# Tuning a minibinder against an archaeal phospholipase D-like protein

The target is an archaeal phospholipase D-like domain-containing protein: MEDEVLREASKVLTILSKYDALKIFLQSVEGIEAETDAPEKIGLTKKRYYTRLKQLVDTGLIEKSKGRYVQTTLGRIIYEKALQVLFEHVRNAKKLQMLDVLKSSGKFDMDEIYRLLSIKVGEDKAKVFMEYGELTNVLVEKMNNASNEVLYATRFFNEHIINEIIELHKRGVNVRMIIDRMLIEGQREKVVKQEYKERMMVTTVPFYPENVDRKVADVPFSFMVIDGRETCIELVNANNPERFYAGVYVSDENVAKQMIGLFETLYAGTAIARANRR

The starting design is a 92-residue minibinder: MSSDEQLIAHVRILRDYLRGGPDNSVIVIEVLLLVFLPFASEIDDDDVIDLMTEYMEVIIDILDDDDESVEIADEKADKLIEKLEERERRKR

The predicted pose of the binder on its target:
């Protein structure tokens, strides 16, 4: 590490730590007329105002050009890239404390969360669905826009979802599926009984396309991960596990990463940890 | 549903899971904790954020095998829901 870089950064931080200098620097975005008498707008004497202005010039953050003080290239980059980031995170300091709670728990991959280093802002970040039809419509829409990968673990058959999976596969999207053992066992038993009665080989039940990668596992709840960014979970009410309870859609890479981890564990045939009820 | 109403539904679901969800409840609860982050991104009310953080802390205590915390978690959930419902009434 070059000590010269550290010394230069320290000079910049020192002048910008002065509240009055920081305010003058923020005003320099629009340019400051060299002969203005606007020190009163920020509550400074003329002497203090011009002292701060000189310090900003000497530090290389602003320069005098054609009768005005304007930000240098260095000054503009610090304004746009460093100060705006600082202001954003100071403004959101309490929201960052939620990340500290997740960190202190030891239950989350904090390296991934720190790499994102933000509470993301965007449309449709998280939604709760109390109606199955609404959830299904969103899933079909999001799958239709998928470009890379869809991971789908399911406890139930849904014709609309399966039809969209077939279209994804035709488009060349990488689709992997996990089908709950109870669903397959019910279907397998039905096929076996029909075969015995009719002396017919049931060659294929067109549940899913033959070329879609699929595994059988004990699926605890249905979920889908789309392009490593969007997650949908169909939540289970333990008192009535066959009835729709609620669905959660979330567009968040941290949630998606955790759900990919679950998918890979089930796909590999590894048992997942069970909740401790006692 | 508004963002506050979505968060209320989310809190109620999480409360149901803490009271005895299916055998896989731990991983679902952990995911639902992460989902608080996107909800928080749309909230500009430090009191709501503080209540969410307090609820998350108690939930984490429950995940560390503290059965006595379930009643405390319900109290935190109720305070958060009440605050969100008050915010909805004031939007008129």
């Amino acid at each position: 590490m070059e000590d010269e870089v550290l010394r230069e950064a320290s000079k910049v931080l020192t002048i910008l730590s002065k509240y009055d200098a920081l305010k003058i620097f923020l005003q320099s975005v629009e340019g400051i007329e060299a002969e203005t008498d606007a020190p009163e707008k920020i509550g400074l004497t003329k002497k203090r105002y011009y002292t701060r202005l000189k310090q900003l010039v000497d530090t290389g953050l602003i320069e005098k050009s054609k009768g005005r003080y304007v930000q240098t290239t260095l000054g503009r980059i610090i304004y746009e890239k460093a100060l705006q980031v600082l202001f954003e995170h100071v403004r959101n300091a309490k929201k960052l404390q939620m990340l500290d709670v997740l960190k202190s728990s030891g239950k989350f991959d904090m390296d991934e969360i720190y790499r994102l280093l933000s509470i993301k802002v965007g449309e449709d970040k998280a939604k709760v669905f109390m109606e199955y039809g609404e959830l299904t419509n969103v899933l079909v829409e999001k799958m239709n826009n998928a470009s890379n990968e869809v991971l789908y673990a399911t406890r139930f058959f849904n014709e609309h979802i399966i039809n969209e999976i077939i279209e994804l596969h035709k488009r060349g999207v990488n689709v992997r599926m996990i089908i709950d053992r109870m669903l397959i066992e019910g279907q397998r038993e039905k096929v076996v009984k029909q075969e015995y009665k009719e002396r017919m080989m049931v060659t294929t039940v067109p549940f899913y396309p033959e070329n879609v990668d699929r595994k059988v596992a004990d699926v605890p709840f249905s979920f889908m991960v789309i392009d490593g960014r969007e997650t949908c979970i169909e939540l289970v009410n333990a008192n009535n596990p066959e009835r729709f309870y609620a669905g959660v859609y979330v567009s968040d890479e941290n949630v998606a990463k955790q759900m990919i981890g679950l998918f890979e564990t089930l796909y590999a045939g590894t048992a997942i940890a069970r909740a401790n009820r006692r | 549903m508004s963002s506050d109403e979505q968060l209320i539904a989310h809190v109620r679901i999480l409360r149901d899971y803490l009271r005895g969800g299916p055998d896989n409840s731990v991983i679902v609860i952990e995911v639902l904790l992460l989902v608080f982050l996107p909800f928080a991104s749309e909230i500009d009310d430090d009191d709501v954020i503080d209540l969410m953080t307090e609820y998350m802390e108690v939930i984490i205590d429950i995940l560390d095998d503290d059965d006595e915390s379930v009643e405390i978690a319900d109290e935190k959930a109720d305070k958060l829901i009440e605050k969100l419902e008050e915010r909805e009434r004031r939007k008129r």

The site spans target helices carrying K95, M98, L102 and V255, strands carrying I233 and L235, and nearby loops. Binder helices 2 and 3 cover much of this greasy surface, while helix 1 reaches the target's L235 and Y245.

All structures and outcomes here are computed, not measured. Each candidate changes the incumbent, the best binder so far, and is compared with it.

1. Is the binder predicted to bind better with I60→Q? Result: no, about the same. In helix 3, I60 rests against the target's V101 and S105. Polar glutamine keeps only S105 and the pose shifts, so the V101 contact seems dispensable.

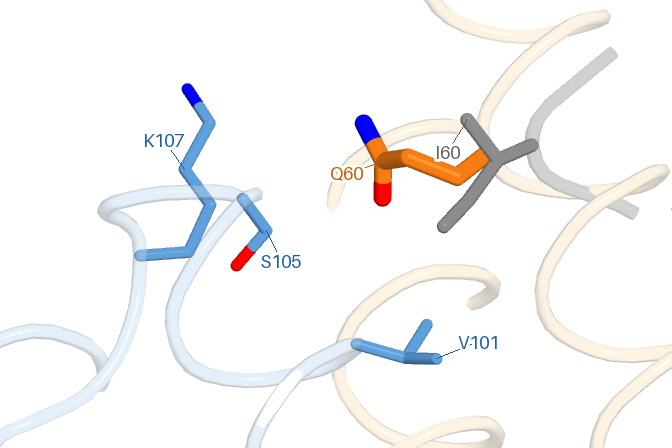
I60→Q beside target V101, S105 and K107, with the old side chain gray, the new orange and target residues blue. Dashes in these pictures mark polar contacts in a single prediction; the text counts only contacts that most of the models share.

2. Is the Q6→E variant a stronger binder in the model? Result: no, weaker. Q6, in helix 1, has no steady target contact in the starting design. With glutamate, the binder's placement becomes uncertain. The added charge may be responsible, but the contacts cannot say how.

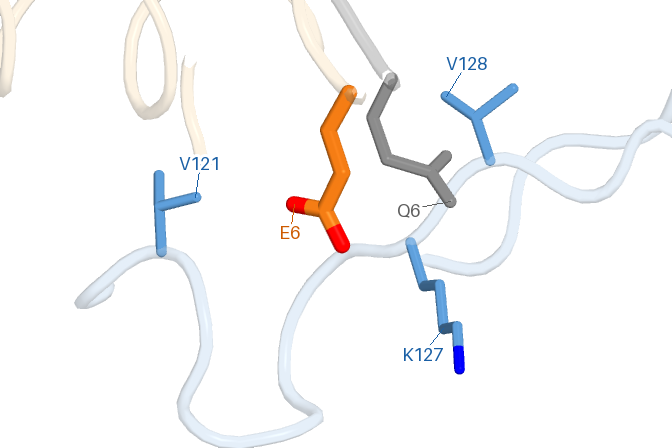
Q6→E with target V121, K127 and V128.

3. Should we expect L63→V to boost binding? Result: no, expect no change. Both side chains touch the target's K107 from helix 3, so the shorter one apparently suffices.

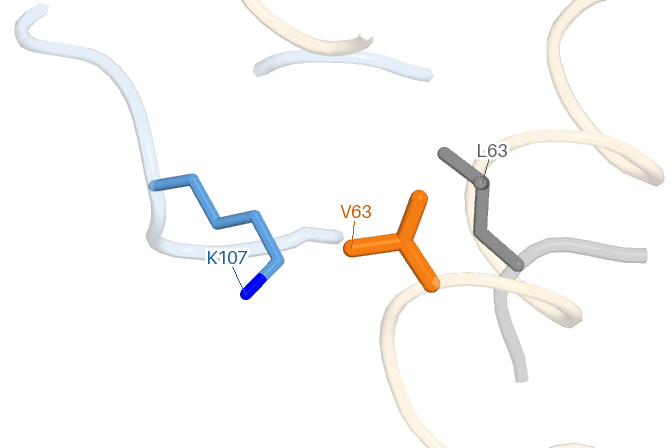
L63→V with target K107.

4. Does the model favor V26→L with E42→Q? Result: yes, predicted binding is better. Both sit in helix 2. Position 26 makes no steady target contact either way, while Q42 newly grazes the target's E123. Removing a negative charge near that glutamate may ease repulsion, but neither change is tested alone. Both carry forward.

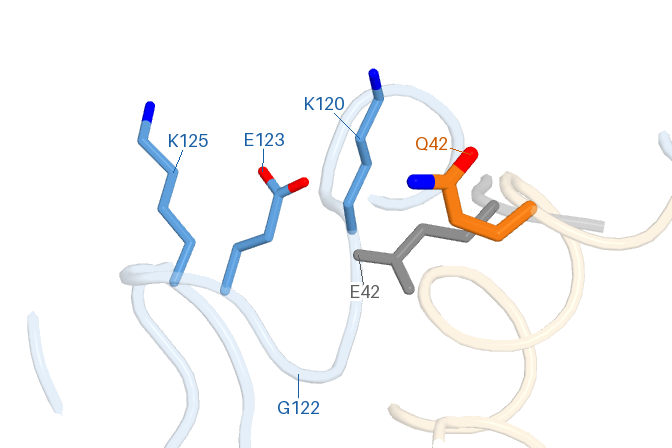
E42→Q with target K120, G122, E123 and K125.

5. Is the S41→F variant predicted to be stronger than the incumbent? Result: yes, stronger. The small serine in helix 2 only brushes the target's K95 and K120. Phenylalanine settles against N92, K95 and I119, probably burying surface that serine leaves open, including the greasy stem of the lysine. F41 joins the incumbent.

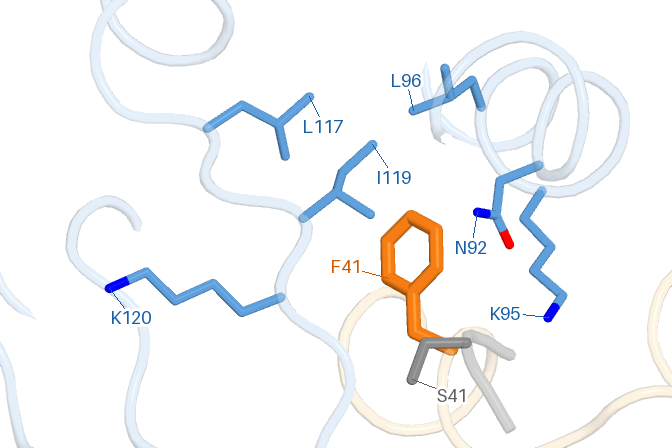
S41→F with target N92, K95, L96, L117, I119 and K120.

6. Should we expect a boost from L34→Y, L37→V and P38→I? Result: yes, a boost is likely. All lie in helix 2. Y34 keeps leucine's contacts with the target's F108 and V255, adds L102 and I113, and hydrogen-bonds to D252. Tyrosine suits such a spot, with a ring for the nonpolar residues and a hydroxyl for the acid.

V37 touches the target's M98, L99 and L102, where leucine held only L99. I38 trades proline's K125, V250 and D252 contacts for A126, and may steady the helix by restoring a backbone hydrogen-bond donor. The credit cannot be divided, and all three changes carry forward.

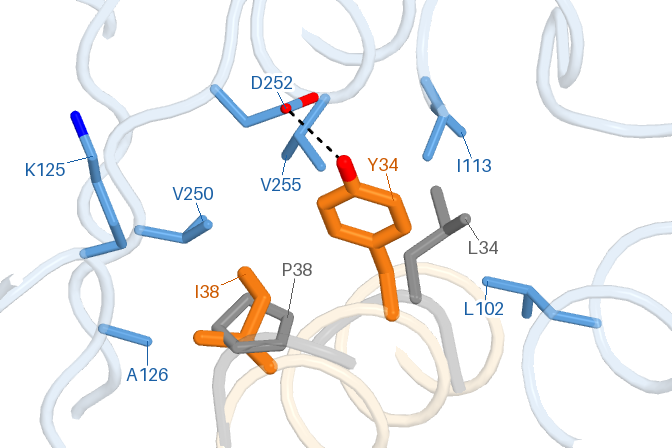
L34→Y and P38→I with target L102, I113, K125, A126, V250, D252 and V255.

7. Does modelled binding improve with E30→S, L32→Y and V37→T? Result: no, it is far worse. In helix 2, S30 loses the target's K107 and scarcely reaches F108. Y32 keeps L235 and adds V248, while T37 swaps L99 for L116, bringing a hydroxyl into greasy surroundings. The binder's Y17 also loses its hydrogen bond to the target's V236 backbone. Burying a polar group or crowding in a ring could be costly, but no single cause is isolated.

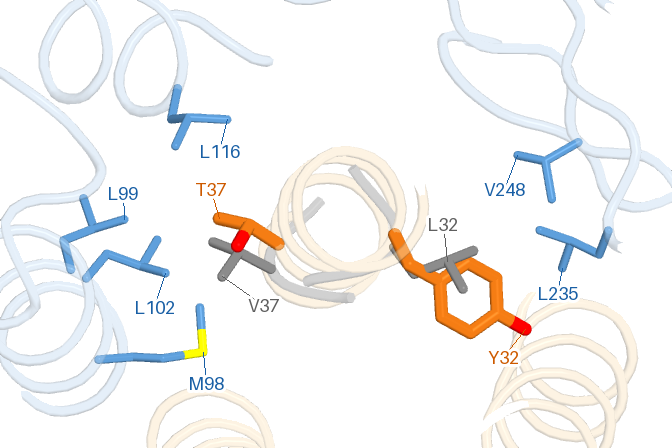
V37→T and L32→Y with target M98, L99, L102, L116, L235 and V248.

8. Is the G20→E variant stronger in the prediction? Result: no, equivalent. This loop glycine skims the target's A238, and glutamate adds only a glancing touch on N239. The position seems too peripheral to matter much.

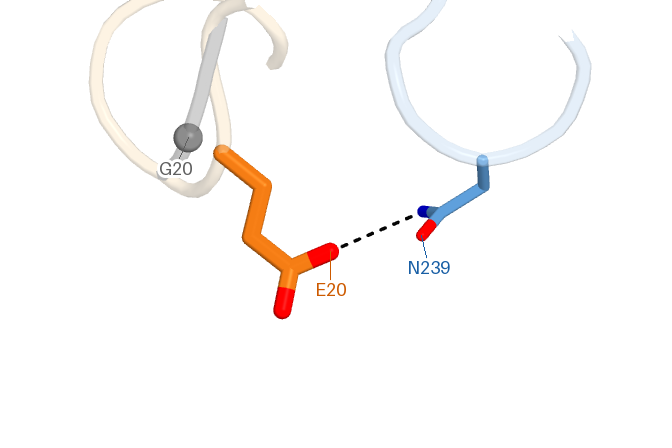
G20→E with target N239.

9. Should we expect V35→I and T53→I to boost binding? Result: no, expect no change. In helix 2, I35 keeps the target's V248 and V250 but loses A126. In helix 3, I53 rests on Q97 and M98, where threonine only grazes M98 and V101. The extra nonpolar bulk brings no evident net gain.

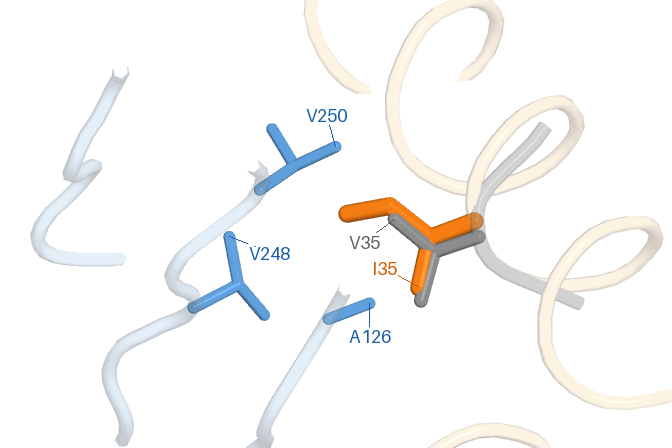
V35→I with target A126, V248 and V250.

10. Is predicted binding better with T53→I alone? Result: no, about the same. Isoleucine again firms up contact with the target's M98. Other contacts come and go, with the binder's Y34 losing target F108, so rearrangement may offset any local benefit.

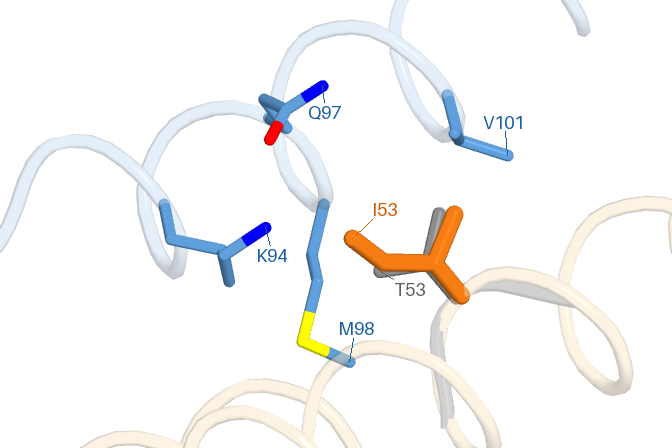
T53→I with target K94, Q97, M98 and V101.

11. Do V31→I, V35→I and I60→F make a stronger binder in the model? Result: no, an equivalent one. I31 adds the target's M259 to I233 and V255, I35 keeps valine's partners, and F60 adds L102 to V101 and S105. These patches may already be adequately covered.

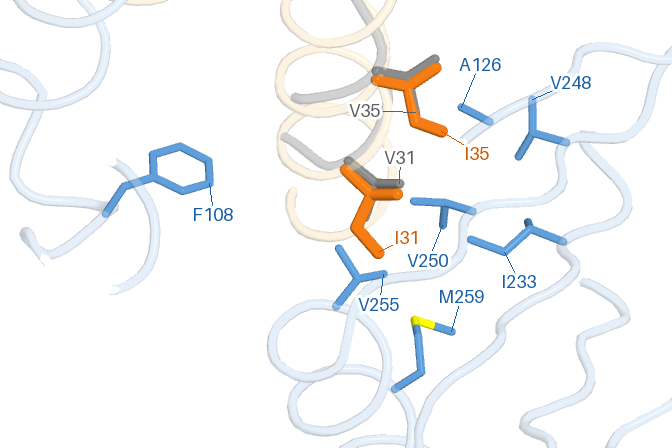
V31→I and V35→I with target F108, A126, I233, V248, V250, V255 and M259.

12. Should we expect a boost from L26→A, E57→D and D65→H? Result: no, expect no change. Position 26 and loop position 65 lack steady target contacts before and after, and D57 in helix 3 keeps the target's V101. Tolerance of alanine at 26 hints that Q42 mattered more in candidate 4.

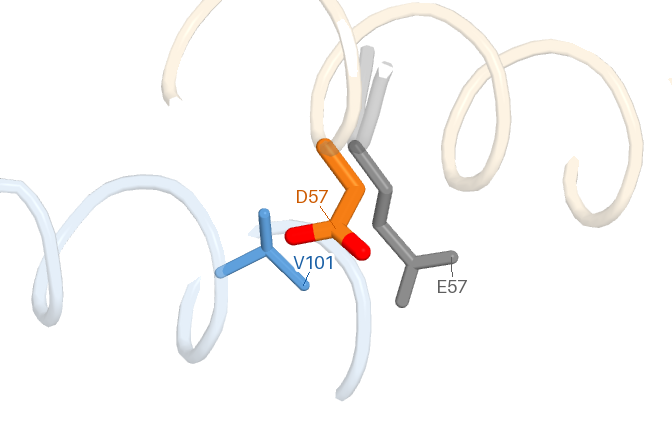
E57→D with target V101.

13. Is the binder predicted to do better with G20→E and T53→I together? Result: no, about the same. E20 again skims the target's A238 and N239, and I53 leans on M98. Each is neutral alone, and pairing them reveals no cooperation.

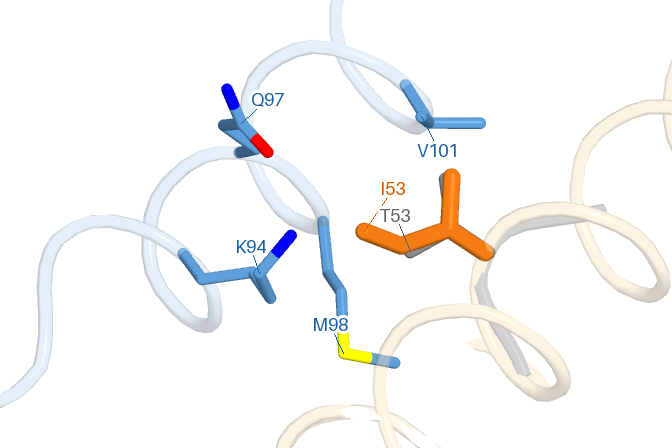
T53→I with target K94, Q97, M98 and V101.

14. Is the variant with P22→A and E30→P stronger in the model? Result: no, weaker. Loop residue 22 loses its contact with the target's V236. P30 keeps F108 but loses K107, and proline may distort helix 2. Both contacts also vanish in candidate 7, which suggests they matter without singling out either.

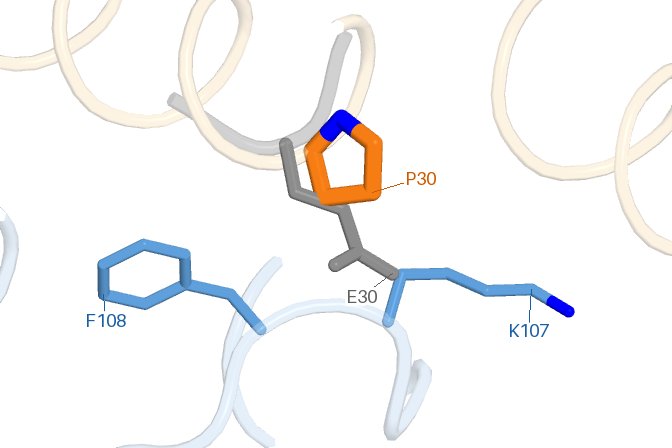
E30→P with target K107 and F108.

15. Should we expect Q6→Y and D16→F to boost binding? Result: no, expect a decline. In the incumbent's helix 1, Q6 now touches the target's K127 and V128 and hydrogen-bonds to the V128 backbone, while D16 hydrogen-bonds to Y245. The rings keep those neighbors, and F16 adds N237, but both hydrogen bonds disappear. Extra bulk seems a poor substitute, though the changes are not separated.

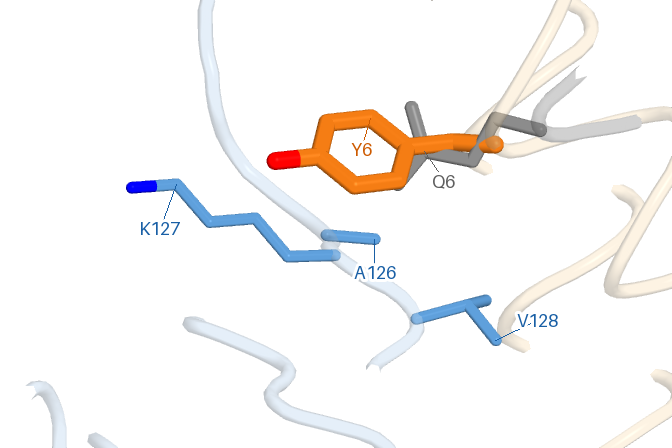
Q6→Y with target A126, K127 and V128.

The best design is candidate 6, carrying V26→L, L34→Y, L37→V, P38→I, S41→F and E42→Q. It is predicted to bind far better than the start, with a confidently modelled interface.

Its sequence is: MSSDEQLIAHVRILRDYLRGGPDNSLIVIEVLLYVFVIFAFQIDDDDVIDLMTEYMEVIIDILDDDDESVEIADEKADKLIEKLEERERRKR

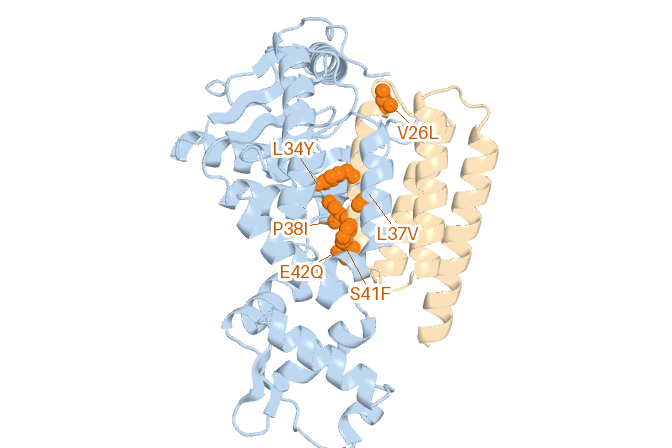
The final complex, with the target pale blue, the binder pale orange and side chains that differ from the start as orange spheres.

What does this target want? The predictions favor a largely nonpolar helix 2 at the heart of the interface. The clearest lesson is phenylalanine at binder position 41, which ends up against the target's K95, L99 and L117. Tyrosine at 34, reaching target D252, is favored as a set with valine at 37 and isoleucine at 38. Valines suffice at 31 and 35, and neutral glutamine appears to suit 42.

Around that core, the predictions favor keeping the binder's hydrogen-bonding Q6, D16 and Y17, along with P22 and E30. In helix 3, binder I49, M52 and M56 cover target M98 and D50 pairs with target K94, though none is varied here. Extra bulk at 31, 35, 53 or 60 brings no predicted gain. Avoid glutamate at 6, and be wary of changes that fare poorly in combination: rings at 6, 16 or 32, alanine at 22, serine or proline at 30, and threonine at 37.